The target is a cupin domain-containing protein from Alphaproteobacteria, possibly a single domain of it, and the starting design is an antibody Fv. The structures and binding outcomes described here are all computed rather than measured.

Target sequence: MVVASRSGAKLNMNIAALKEKLAADGFREIDVLEWEADRFNETHSHPYTARAYILSGTLTVDCGTEATTCGKGDEFTLEPNIPHTERAGPEGVKFVFGIKR

Starting design: VH: DVQLQESGPSLVKPSQTLSLTCSVTGDSVTSDIWSWIRKFPGNRLEYMGYVDYAGYAFYNPSLKSRISITRDTSKNQYYLDLNSVTTEDTATYYCANLNGDYWGQGTLVTVSA VL: DIVLTQSPATLSVTPGNSVSLSCRASQSVGNYLHWYQQKSHESPRLLIKAASQRVSGIPSRFSGSGSGTDFTLSINSVETEDFGMYFCQQGKSVLPTFGGGTKLEIK

Co-folded model of the target and the binder:
Amino acid sequence: MVVASRSGAKLNMNIAALKEKLAADGFREIDVLEWEADRFNETHSHPYTARAYILSGTLTVDCGTEATTCGKGDEFTLEPNIPHTERAGPEGVKFVFGIKR
Amino acid sequence: DVQLQESGPSLVKPSQTLSLTCSVTGDSVTSDIWSWIRKFPGNRLEYMGYVDYAGYAFYNPSLKSRISITRDTSKNQYYLDLNSVTTEDTATYYCANLNGDYWGQGTLVTVSA
Amino acid sequence: DIVLTQSPATLSVTPGNSVSLSCRASQSVGNYLHWYQQKSHESPRLLIKAASQRVSGIPSRFSGSGSGTDFTLSINSVETEDFGMYFCQQGKSVLPTFGGGTKLEIK
Repeated sequence: MVVASRSGAKLNMNIAALKEKLAADGFREIDVLEWEADRFNETHSHPYTARAYILSGTLTVDCGTEATTCGKGDEFTLEPNIPHTERAGPEGVKFVFGIKR
Repeated sequence: DVQLQESGPSLVKPSQTLSLTCSVTGDSVTSDIWSWIRKFPGNRLEYMGYVDYAGYAFYNPSLKSRISITRDTSKNQYYLDLNSVTTEDTATYYCANLNGDYWGQGTLVTVSA
Repeated sequence: DIVLTQSPATLSVTPGNSVSLSCRASQSVGNYLHWYQQKSHESPRLLIKAASQRVSGIPSRFSGSGSGTDFTLSINSVETEDFGMYFCQQGKSVLPTFGGGTKLEIK
């Protein structure tokens, strides 16, 4: 199940704080990624839960049955072993992500 | 400009492990999904597998017991290991990103006694 | 695995004429169908992505059409530099697969 949350709450967009939040929630291999405008990643899957916090731009994740677009301040979570594509918006995307097995 | 370059042996003996390196320049190996693809004599292409942003690999089920794809972020490289090769593994091996925007030049690997 | 069947296996053409190459999928791939060109001693080159989207730098004589299971690559007014192999590839499933290729050769 793809789950994306949009926070109406005022997320702290500080990278160090978001990394600490991911670590506190059990995520590991935490890093920051930045993709250029309109970047499209073909269908793939992975055996871990992925969670990301969008720092700028937009990211659309399409799981075949639904597509979710997240922007600045949004949290995105993807369950293991779900085939999906990813697309950065017209201004690209920057995000902090981590994985949990 | 993103550039990919394969390196490794051109001749491997049966039962040995085929080990190849893809050197990535112009982008970080953590910024894309990177794959290995091979072309057999007779022009058949086979997708071998790929490694994602977190370093986890997906493998073609036909190769799963023999294949390993890994990466080294400090060297900006990713790797193919194919165990227990036979003459049927003779092919030109390519590194490429998942979307196929970037390809290495390819390296012919011959498996022969 | 999704099987892609390309036809014809070989297509002989006089430069200046137009051709169409077929790719048929064993199940629907939506528009996740891509076309590659590979000339002798070169790496594959992406021509068309997502069935119909020409990649930047690819001449306008190349075009793609189709969706679901039936796809076509068209080359208007073939030039001598176009001879070589053409492959389709699907990106719908987690395991990408390639068609067997069509060889485009001079008549």

Numbering runs sequentially along each chain, without an antibody scheme. H: and L: mark the binder's heavy and light chains, and target residues have no prefix.

The Fv sits across the target loop running from Glu42 to Tyr48 and its neighbouring strands. H:Ile33, H:Tyr50 and L:Val94 surround His44, while H:Leu98, H:Asn99 and L:His34 meet Glu42. In CDR-H2, H:Asp52, H:Ala54 and H:Tyr56 gather at Tyr48, and CDR-H1 reaches Trp35 and Arg39. Each variant is made from the best design so far, the parent sequence, and replaces it only if predicted to bind better.

## Variant 1: H:33 and L:93

H:Ile33Leu with L:Ser93Glu is predicted to make the binder neither tighter nor looser than the parent sequence. In CDR-H1, leucine keeps isoleucine's contact with His44 and adds Asn41, so a hydrophobe of equal size seems to serve. L:93, in CDR-L3, only grazes Thr43 as either serine or glutamate.

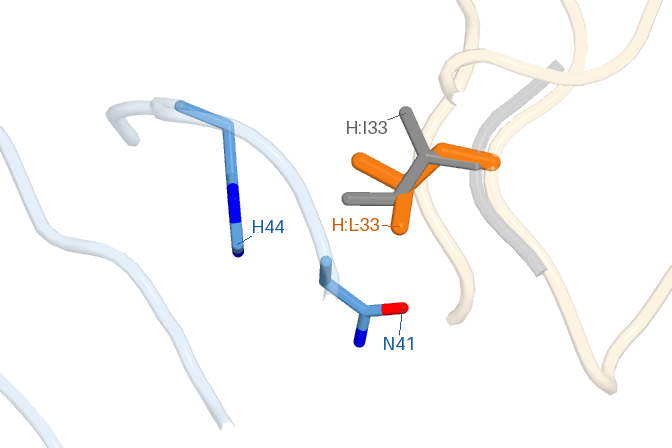
H:Ile33Leu is shown near Asn41 and His44, with the old side chain gray, the new one orange and target residues blue. Here and below, any dashes link polar atoms that lie close in one sampled model; some don't hold up in repeat predictions, and the text doesn't count them.

## Variant 2: H:33 and L:94

The short version for H:Ile33Ser with L:Val94Thr: worse predicted binding. The small, polar serine loses His44, whereas threonine, shaped much like valine, still rests against His44 and Pro83. H:Leu98 also leaves Glu42. The contacts point toward H:33, although neither mutation is isolated.

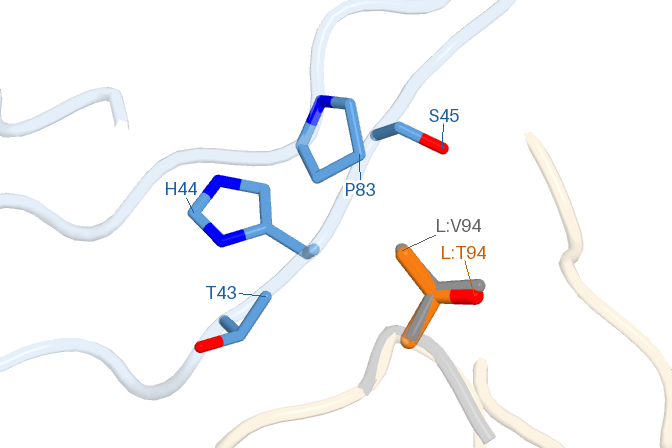
L:Val94Thr is shown with Thr43, His44, Ser45 and Pro83.

## Variant 3: H:33 and L:92

H:Ile33Val with L:Lys92Arg probably leaves the binder holding the target less tightly, as modelled. L:92 keeps its hydrogen bond to Thr43, which comes from the backbone. Valine, one carbon shorter than isoleucine, no longer reaches His44, and H:Asp32 stops lying against Arg39. H:33 appears to need length as well as hydrophobicity.

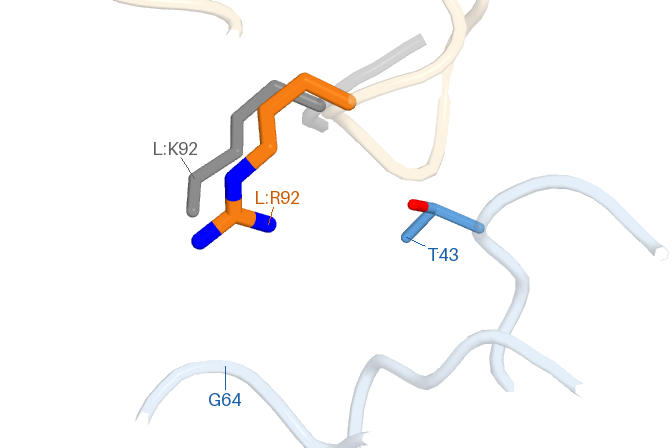
L:Lys92Arg is shown with Thr43 and Gly64.

## Variant 4: H:31 and H:98

H:Ser31Arg with H:Leu98Phe is predicted to make a far tighter binder. Arginine retains the backbone hydrogen bonds from H:31 to Trp35 and Arg39 and extends to bond with the backbone of Glu34, despite bringing its positive charge near Arg39. In CDR-H3, leucine met only Glu42, while the broader phenylalanine ring also covers Thr43 and His44. Either change could outweigh the loss of H:Asn99's bond to the Glu42 backbone. Both enter the parent sequence.

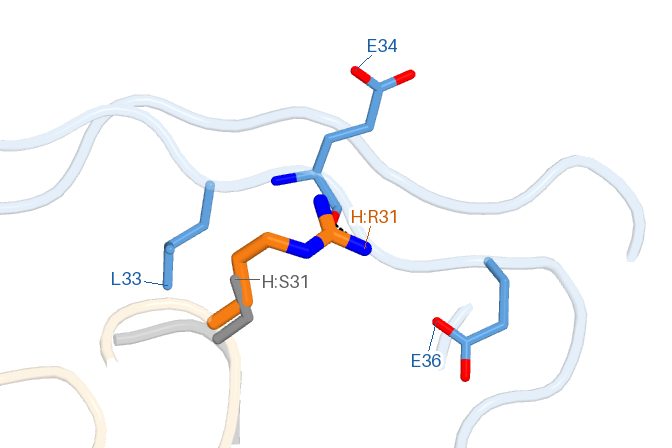
H:Ser31Arg is shown with Leu33, Glu34 and Glu36.

## Variant 5: H:52 and L:93

For H:Asp52Ser with L:Ser93Val, the prediction is worse binding. Serine preserves aspartate's hydrogen bond to Tyr48 but no longer lies against that residue, and L:93 remains marginal to Thr43. The smaller, uncharged side chain at H:52 may be responsible, though the contacts change too little to be sure.

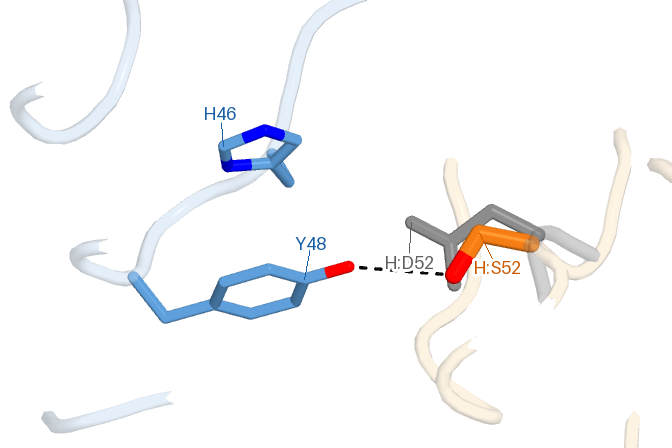
H:Asp52Ser is shown with His46 and Tyr48.

## Variant 6: H:53 and L:91

H:Tyr53Leu with L:Gly91Arg is expected to leave the binder gripping the target more tightly. Tyrosine touched Leu33, Trp35, Glu86 and Phe97 and hydrogen-bonded to Glu86, whereas leucine keeps only Trp35. In CDR-L3, arginine retains glycine's backbone bond to Thr43 and lays a positive side chain along the acidic Glu42.

The surrounding interface shifts as well. H:Tyr50 bonds to the Ser45 backbone, H:Tyr56 reaches Ile99, and H:Asn99 regains the Glu42 backbone. Meanwhile H:Arg31 and L:Lys92 lose their backbone bonds to Trp35 and Thr43 respectively, and L:Tyr32 leaves Phe40. A better fit around Glu42 is a plausible explanation, but the mutations cannot be separated. Both are carried forward.

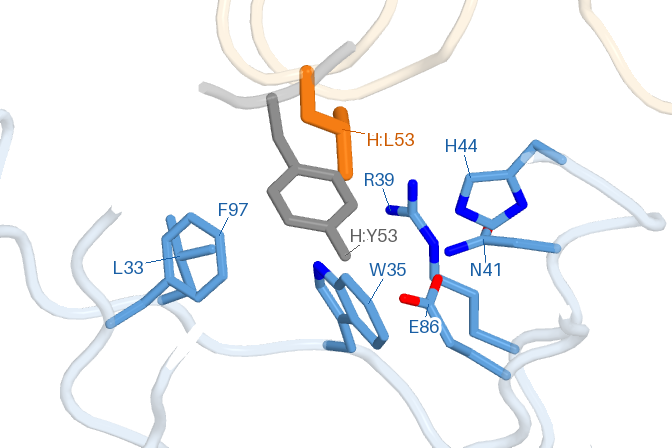
H:Tyr53Leu is shown among target residues including Leu33, Trp35, Glu86 and Phe97.

## Variant 7: H:56 and L:51

H:Tyr56Asp with L:Ala51Val gives a binder predicted to be about as tight as the parent sequence. Tyrosine lies across Pro47, Tyr48, Ile99 and Arg101 and hydrogen-bonds to Arg101. Aspartate keeps Tyr48 and forms a salt bridge with Arg101, which may compensate for the lost surface. L:51, in CDR-L2, has no lasting target contact in either form.

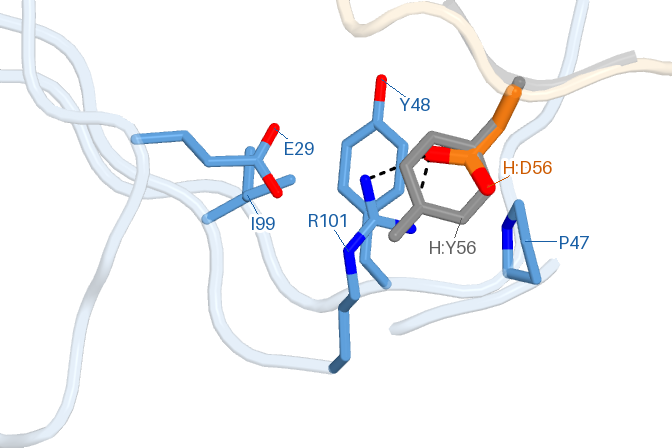
H:Tyr56Asp is shown with Glu29, Pro47, Tyr48, Ile99 and Arg101.

## Variant 8: H:56 and H:98

In short, H:Tyr56Asp with H:Phe98Leu brings likely no change in predicted binding. Aspartate again pairs with Arg101, this time touching Pro47 as well as Tyr48. Leucine gives up Thr43 but keeps Glu42 and His44 and adds Asn41. In this background, an aromatic ring seems dispensable at both positions.

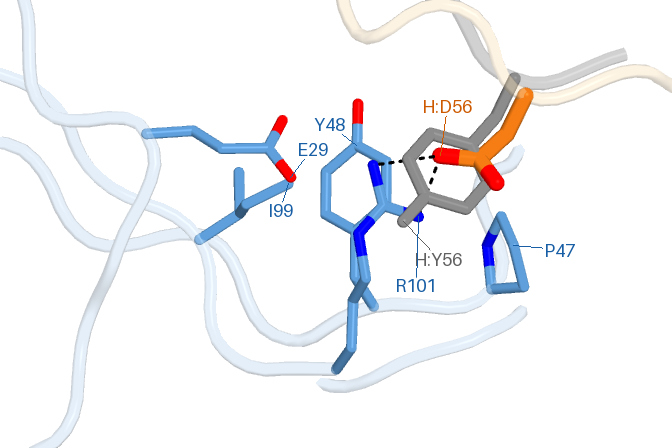
H:Tyr56Asp is shown beside Pro47, Tyr48, Ile99 and Arg101.

## Variant 9: H:50 and H:98

H:Tyr50Leu with H:Phe98Val probably leaves the binder attached far less tightly, according to the prediction. The modelled complex has no reliable arrangement, so the new contacts cannot be read. Both original rings lean on His44, and H:Tyr50 also bonds to the Ser45 backbone. Shrinking them together may remove too much support from this loop.

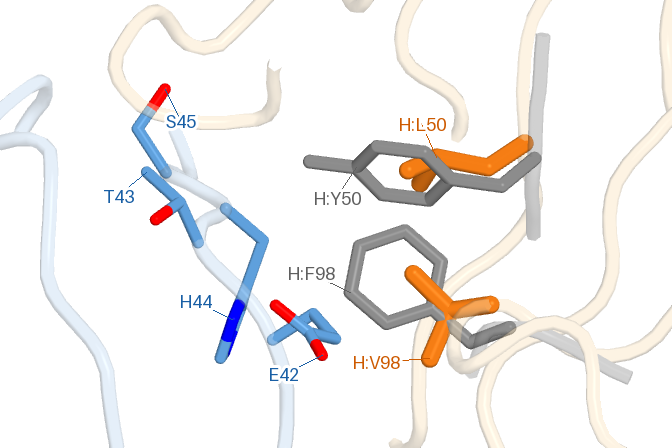
H:Phe98Val and H:Tyr50Leu are shown with Glu42, Thr43, His44 and Ser45.

## Variant 10: H:54 and H:56

H:Ala54Tyr with H:Tyr56Phe is predicted to make a looser binder. The small alanine sat against Tyr48, but the bulky tyrosine meets Glu29 and Phe97 instead. Phenylalanine at H:56 covers the same residues as before yet lacks the hydroxyl that bonded to Arg101. Either loss could matter.

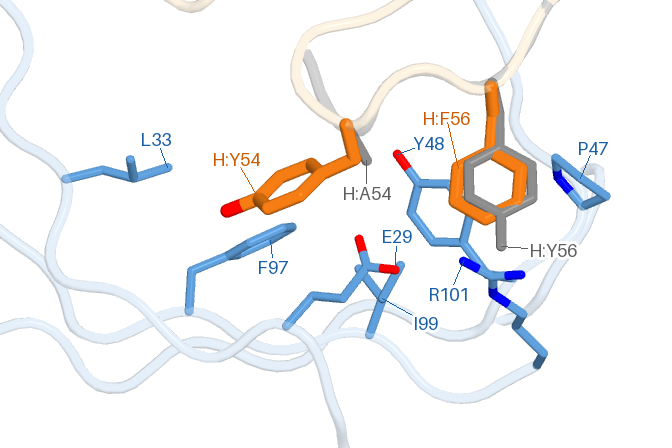
H:Tyr56Phe and H:Ala54Tyr are shown with target residues including Glu29, Tyr48, Phe97 and Arg101.

## Variant 11: H:56 and L:94

The outcome for H:Tyr56Phe with L:Val94Lys is much worse predicted binding. Phenylalanine now lies against His46, Pro47 and Tyr48, away from Ile99 and Arg101. Lysine abandons valine's place against His44 and Pro83 and merely brushes Ser45. The larger drop than in variant 10 suggests that a long, charged side chain suits this niche poorly.

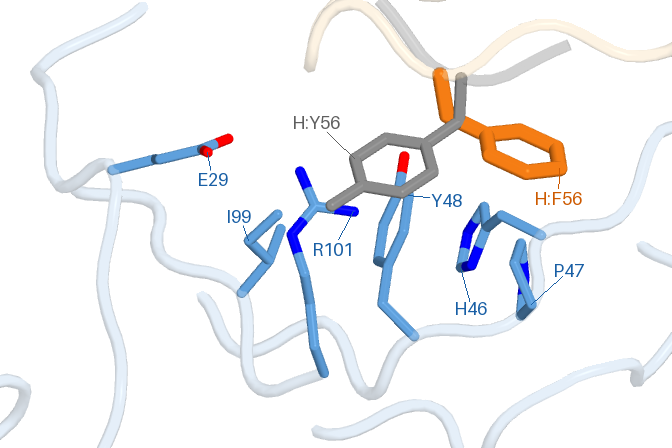
H:Tyr56Phe is shown with His46, Pro47, Tyr48, Ile99 and Arg101.

## Variant 12: H:50 and H:98

H:Tyr50Asn with H:Phe98Ser is expected to leave the binder holding the target far less tightly. Neither short polar side chain keeps a stable contact, so the rings' coverage of Glu42 through His44 disappears, along with the bond to Ser45. As in variant 9, the likely cause is lost bulk around His44.

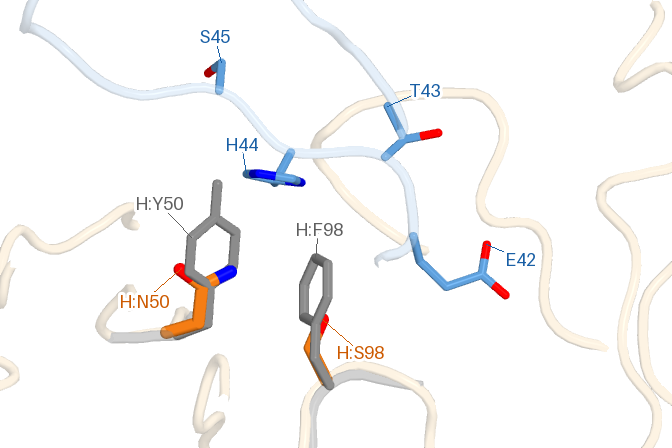
H:Phe98Ser and H:Tyr50Asn are shown with Glu42, Thr43, His44 and Ser45.

## Variant 13: H:50 and H:52

H:Tyr50Gln with H:Asp52His likely makes the binder looser than the parent sequence in the computed comparison. Glutamine only skims His44 and loses the Ser45 bond. Histidine touches and hydrogen-bonds to His44, giving up aspartate's bond to Tyr48. Nearby, H:Ile33 moves from His44 to Asn41, H:Ala54 leaves Tyr48, and H:Tyr56 trades Ile99 for His46. The new bond apparently cannot repay this rearrangement.

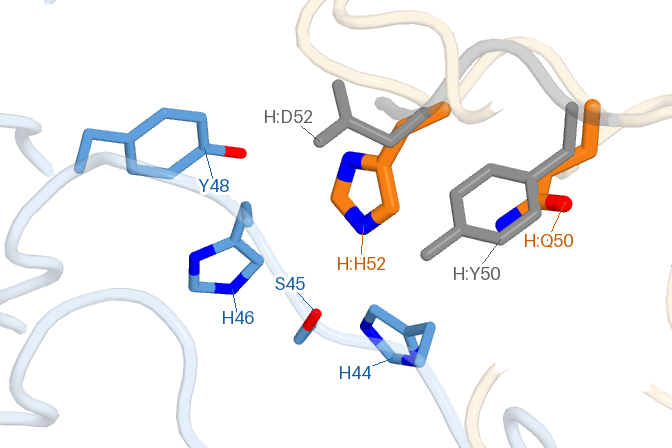
H:Asp52His and H:Tyr50Gln are shown with His44, Ser45, His46 and Tyr48.

## Variant 14: H:56 and H:98

For H:Tyr56Phe with H:Phe98Ile, the verdict is worse predicted binding. H:56 keeps its ring contacts but loses the hydrogen bond to Arg101. Isoleucine reaches only Glu42, perhaps because it branches close to the backbone. L:Tyr32 leaves Thr85, and a new salt bridge between L:Arg91 and Glu42 does not appear to offset these losses.

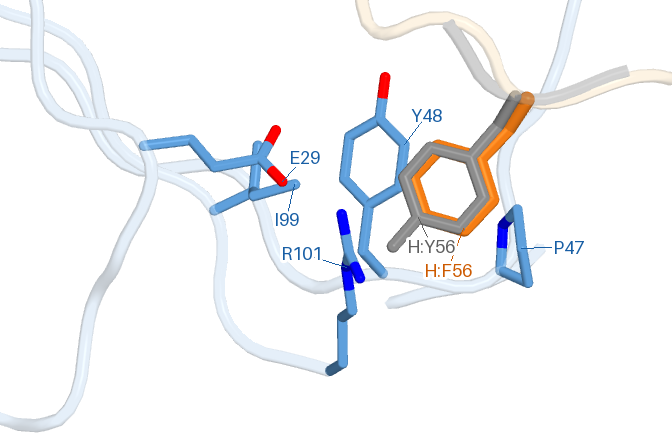
H:Tyr56Phe is shown with Glu29, Pro47, Tyr48, Ile99 and Arg101.

## Variant 15: H:50 and H:56

H:Tyr50Gln with H:Tyr56Trp probably leaves the binder less tightly bound, as modelled. Glutamine again makes only glancing contact with His44 and none with Ser45. Tryptophan, despite its size, retains just Tyr48 and loses Pro47, Ile99 and Arg101. A larger ring thus covers less of the target here.

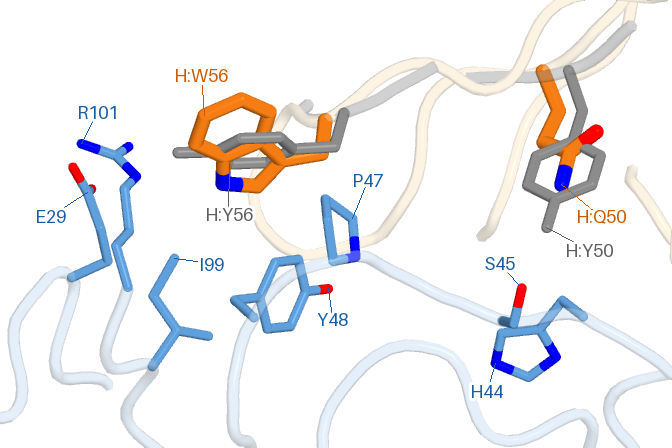
H:Tyr56Trp and H:Tyr50Gln are shown with target residues including His44, Ser45, Tyr48 and Arg101.

## Variant 16: H:98 and L:51

H:Phe98Leu with L:Ala51Val is predicted to make the binder neither tighter nor looser. Leucine loses Thr43 but still spans Glu42 and His44, and L:51 stays clear of the target. This tolerance hints that H:Arg31 supplied much of the gain in variant 4, although the mutations of variant 6 have since changed the setting.

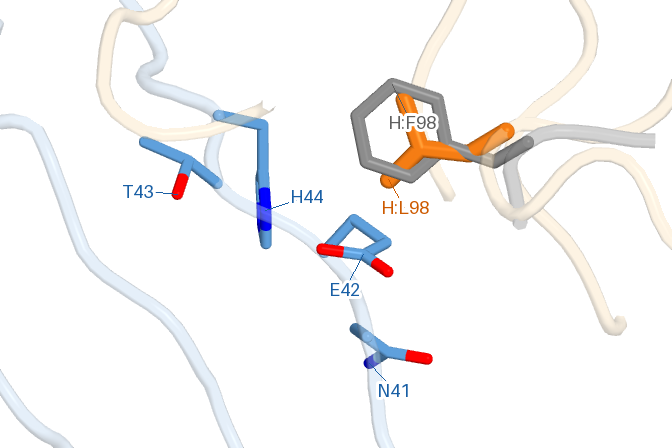
H:Phe98Leu is shown with Asn41, Glu42, Thr43 and His44.

## Variant 17: H:98 and L:94

The short version for H:Phe98Arg with L:Val94Thr: far worse predicted binding. Arginine exchanges the ring's broad contact for a hydrogen bond to the Thr43 backbone, and H:Asn99 loses its hold on Glu42. Threonine, which stayed seated in variant 2, now only grazes His44, Pro83 and their neighbours. Although L:Arg91 gains a salt bridge with Glu42 and L:Lys92 a backbone bond to Thr43, polar contacts seem a poor substitute for nonpolar cover of this loop.

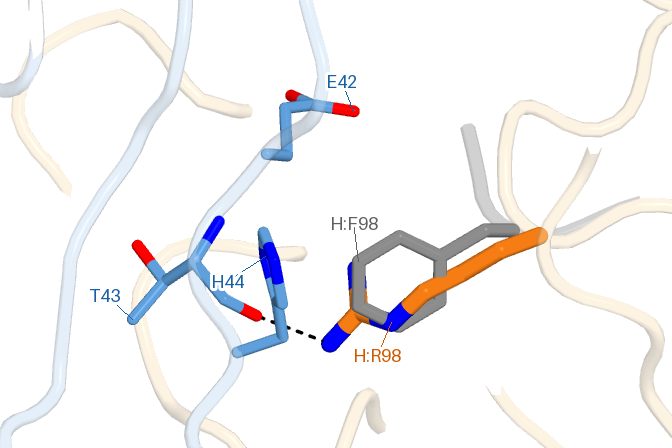
H:Phe98Arg is shown with Glu42, Thr43 and His44.

## The resulting design

The best design is variant 6, which carries H:Ser31Arg, H:Tyr53Leu, H:Leu98Phe and L:Gly91Arg. It is predicted to bind far better than the starting design, and its interface is modelled with confidence.

Final design: VH: DVQLQESGPSLVKPSQTLSLTCSVTGDSVTRDIWSWIRKFPGNRLEYMGYVDLAGYAFYNPSLKSRISITRDTSKNQYYLDLNSVTTEDTATYYCANFNGDYWGQGTLVTVSA VL: DIVLTQSPATLSVTPGNSVSLSCRASQSVGNYLHWYQQKSHESPRLLIKAASQRVSGIPSRFSGSGSGTDFTLSINSVETEDFGMYFCQQRKSVLPTFGGGTKLEIK

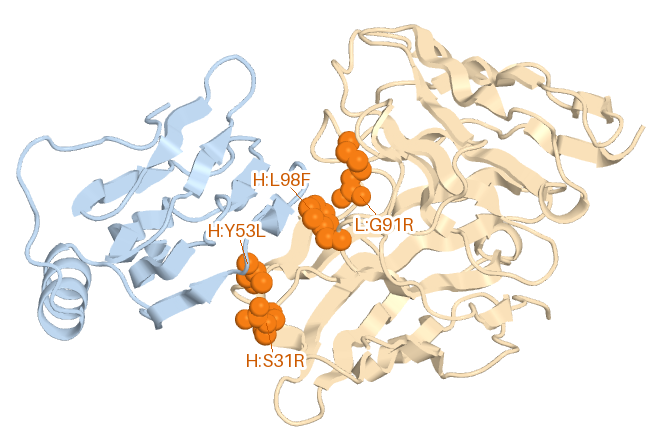
The whole final complex is shown with the target pale blue, the binder pale orange and the side chains that differ from the start as orange spheres.

Because every variant pairs mutations, preferences at single positions remain inferences. Above all, the predictions favor enclosing His44 with substantial, largely nonpolar side chains: isoleucine or leucine at H:33, tyrosine at H:50, and phenylalanine or leucine at H:98, completed by a compact valine at L:94. Beside it, Glu42 is met by hydrogen bonds from H:Asn99 and L:His34 and by the side chain of L:Arg91.

At Tyr48, the predictions favor aspartate at H:52 and a small residue at H:54, with tyrosine or aspartate at H:56 to give Arg101 a polar partner. At the other edge, the favored design has H:Arg31 in a salt bridge with Glu36 and H:Leu53 against Trp35. L:51 and L:93 contribute little contact.

The changes to avoid, on these predictions, are shortening H:33, replacing the H:50 ring, and placing a small, beta-branched or charged residue at H:98. Lysine at L:94, serine or histidine at H:52, tyrosine at H:54, and phenylalanine or tryptophan at H:56 also appear only in variants expected to bind more weakly.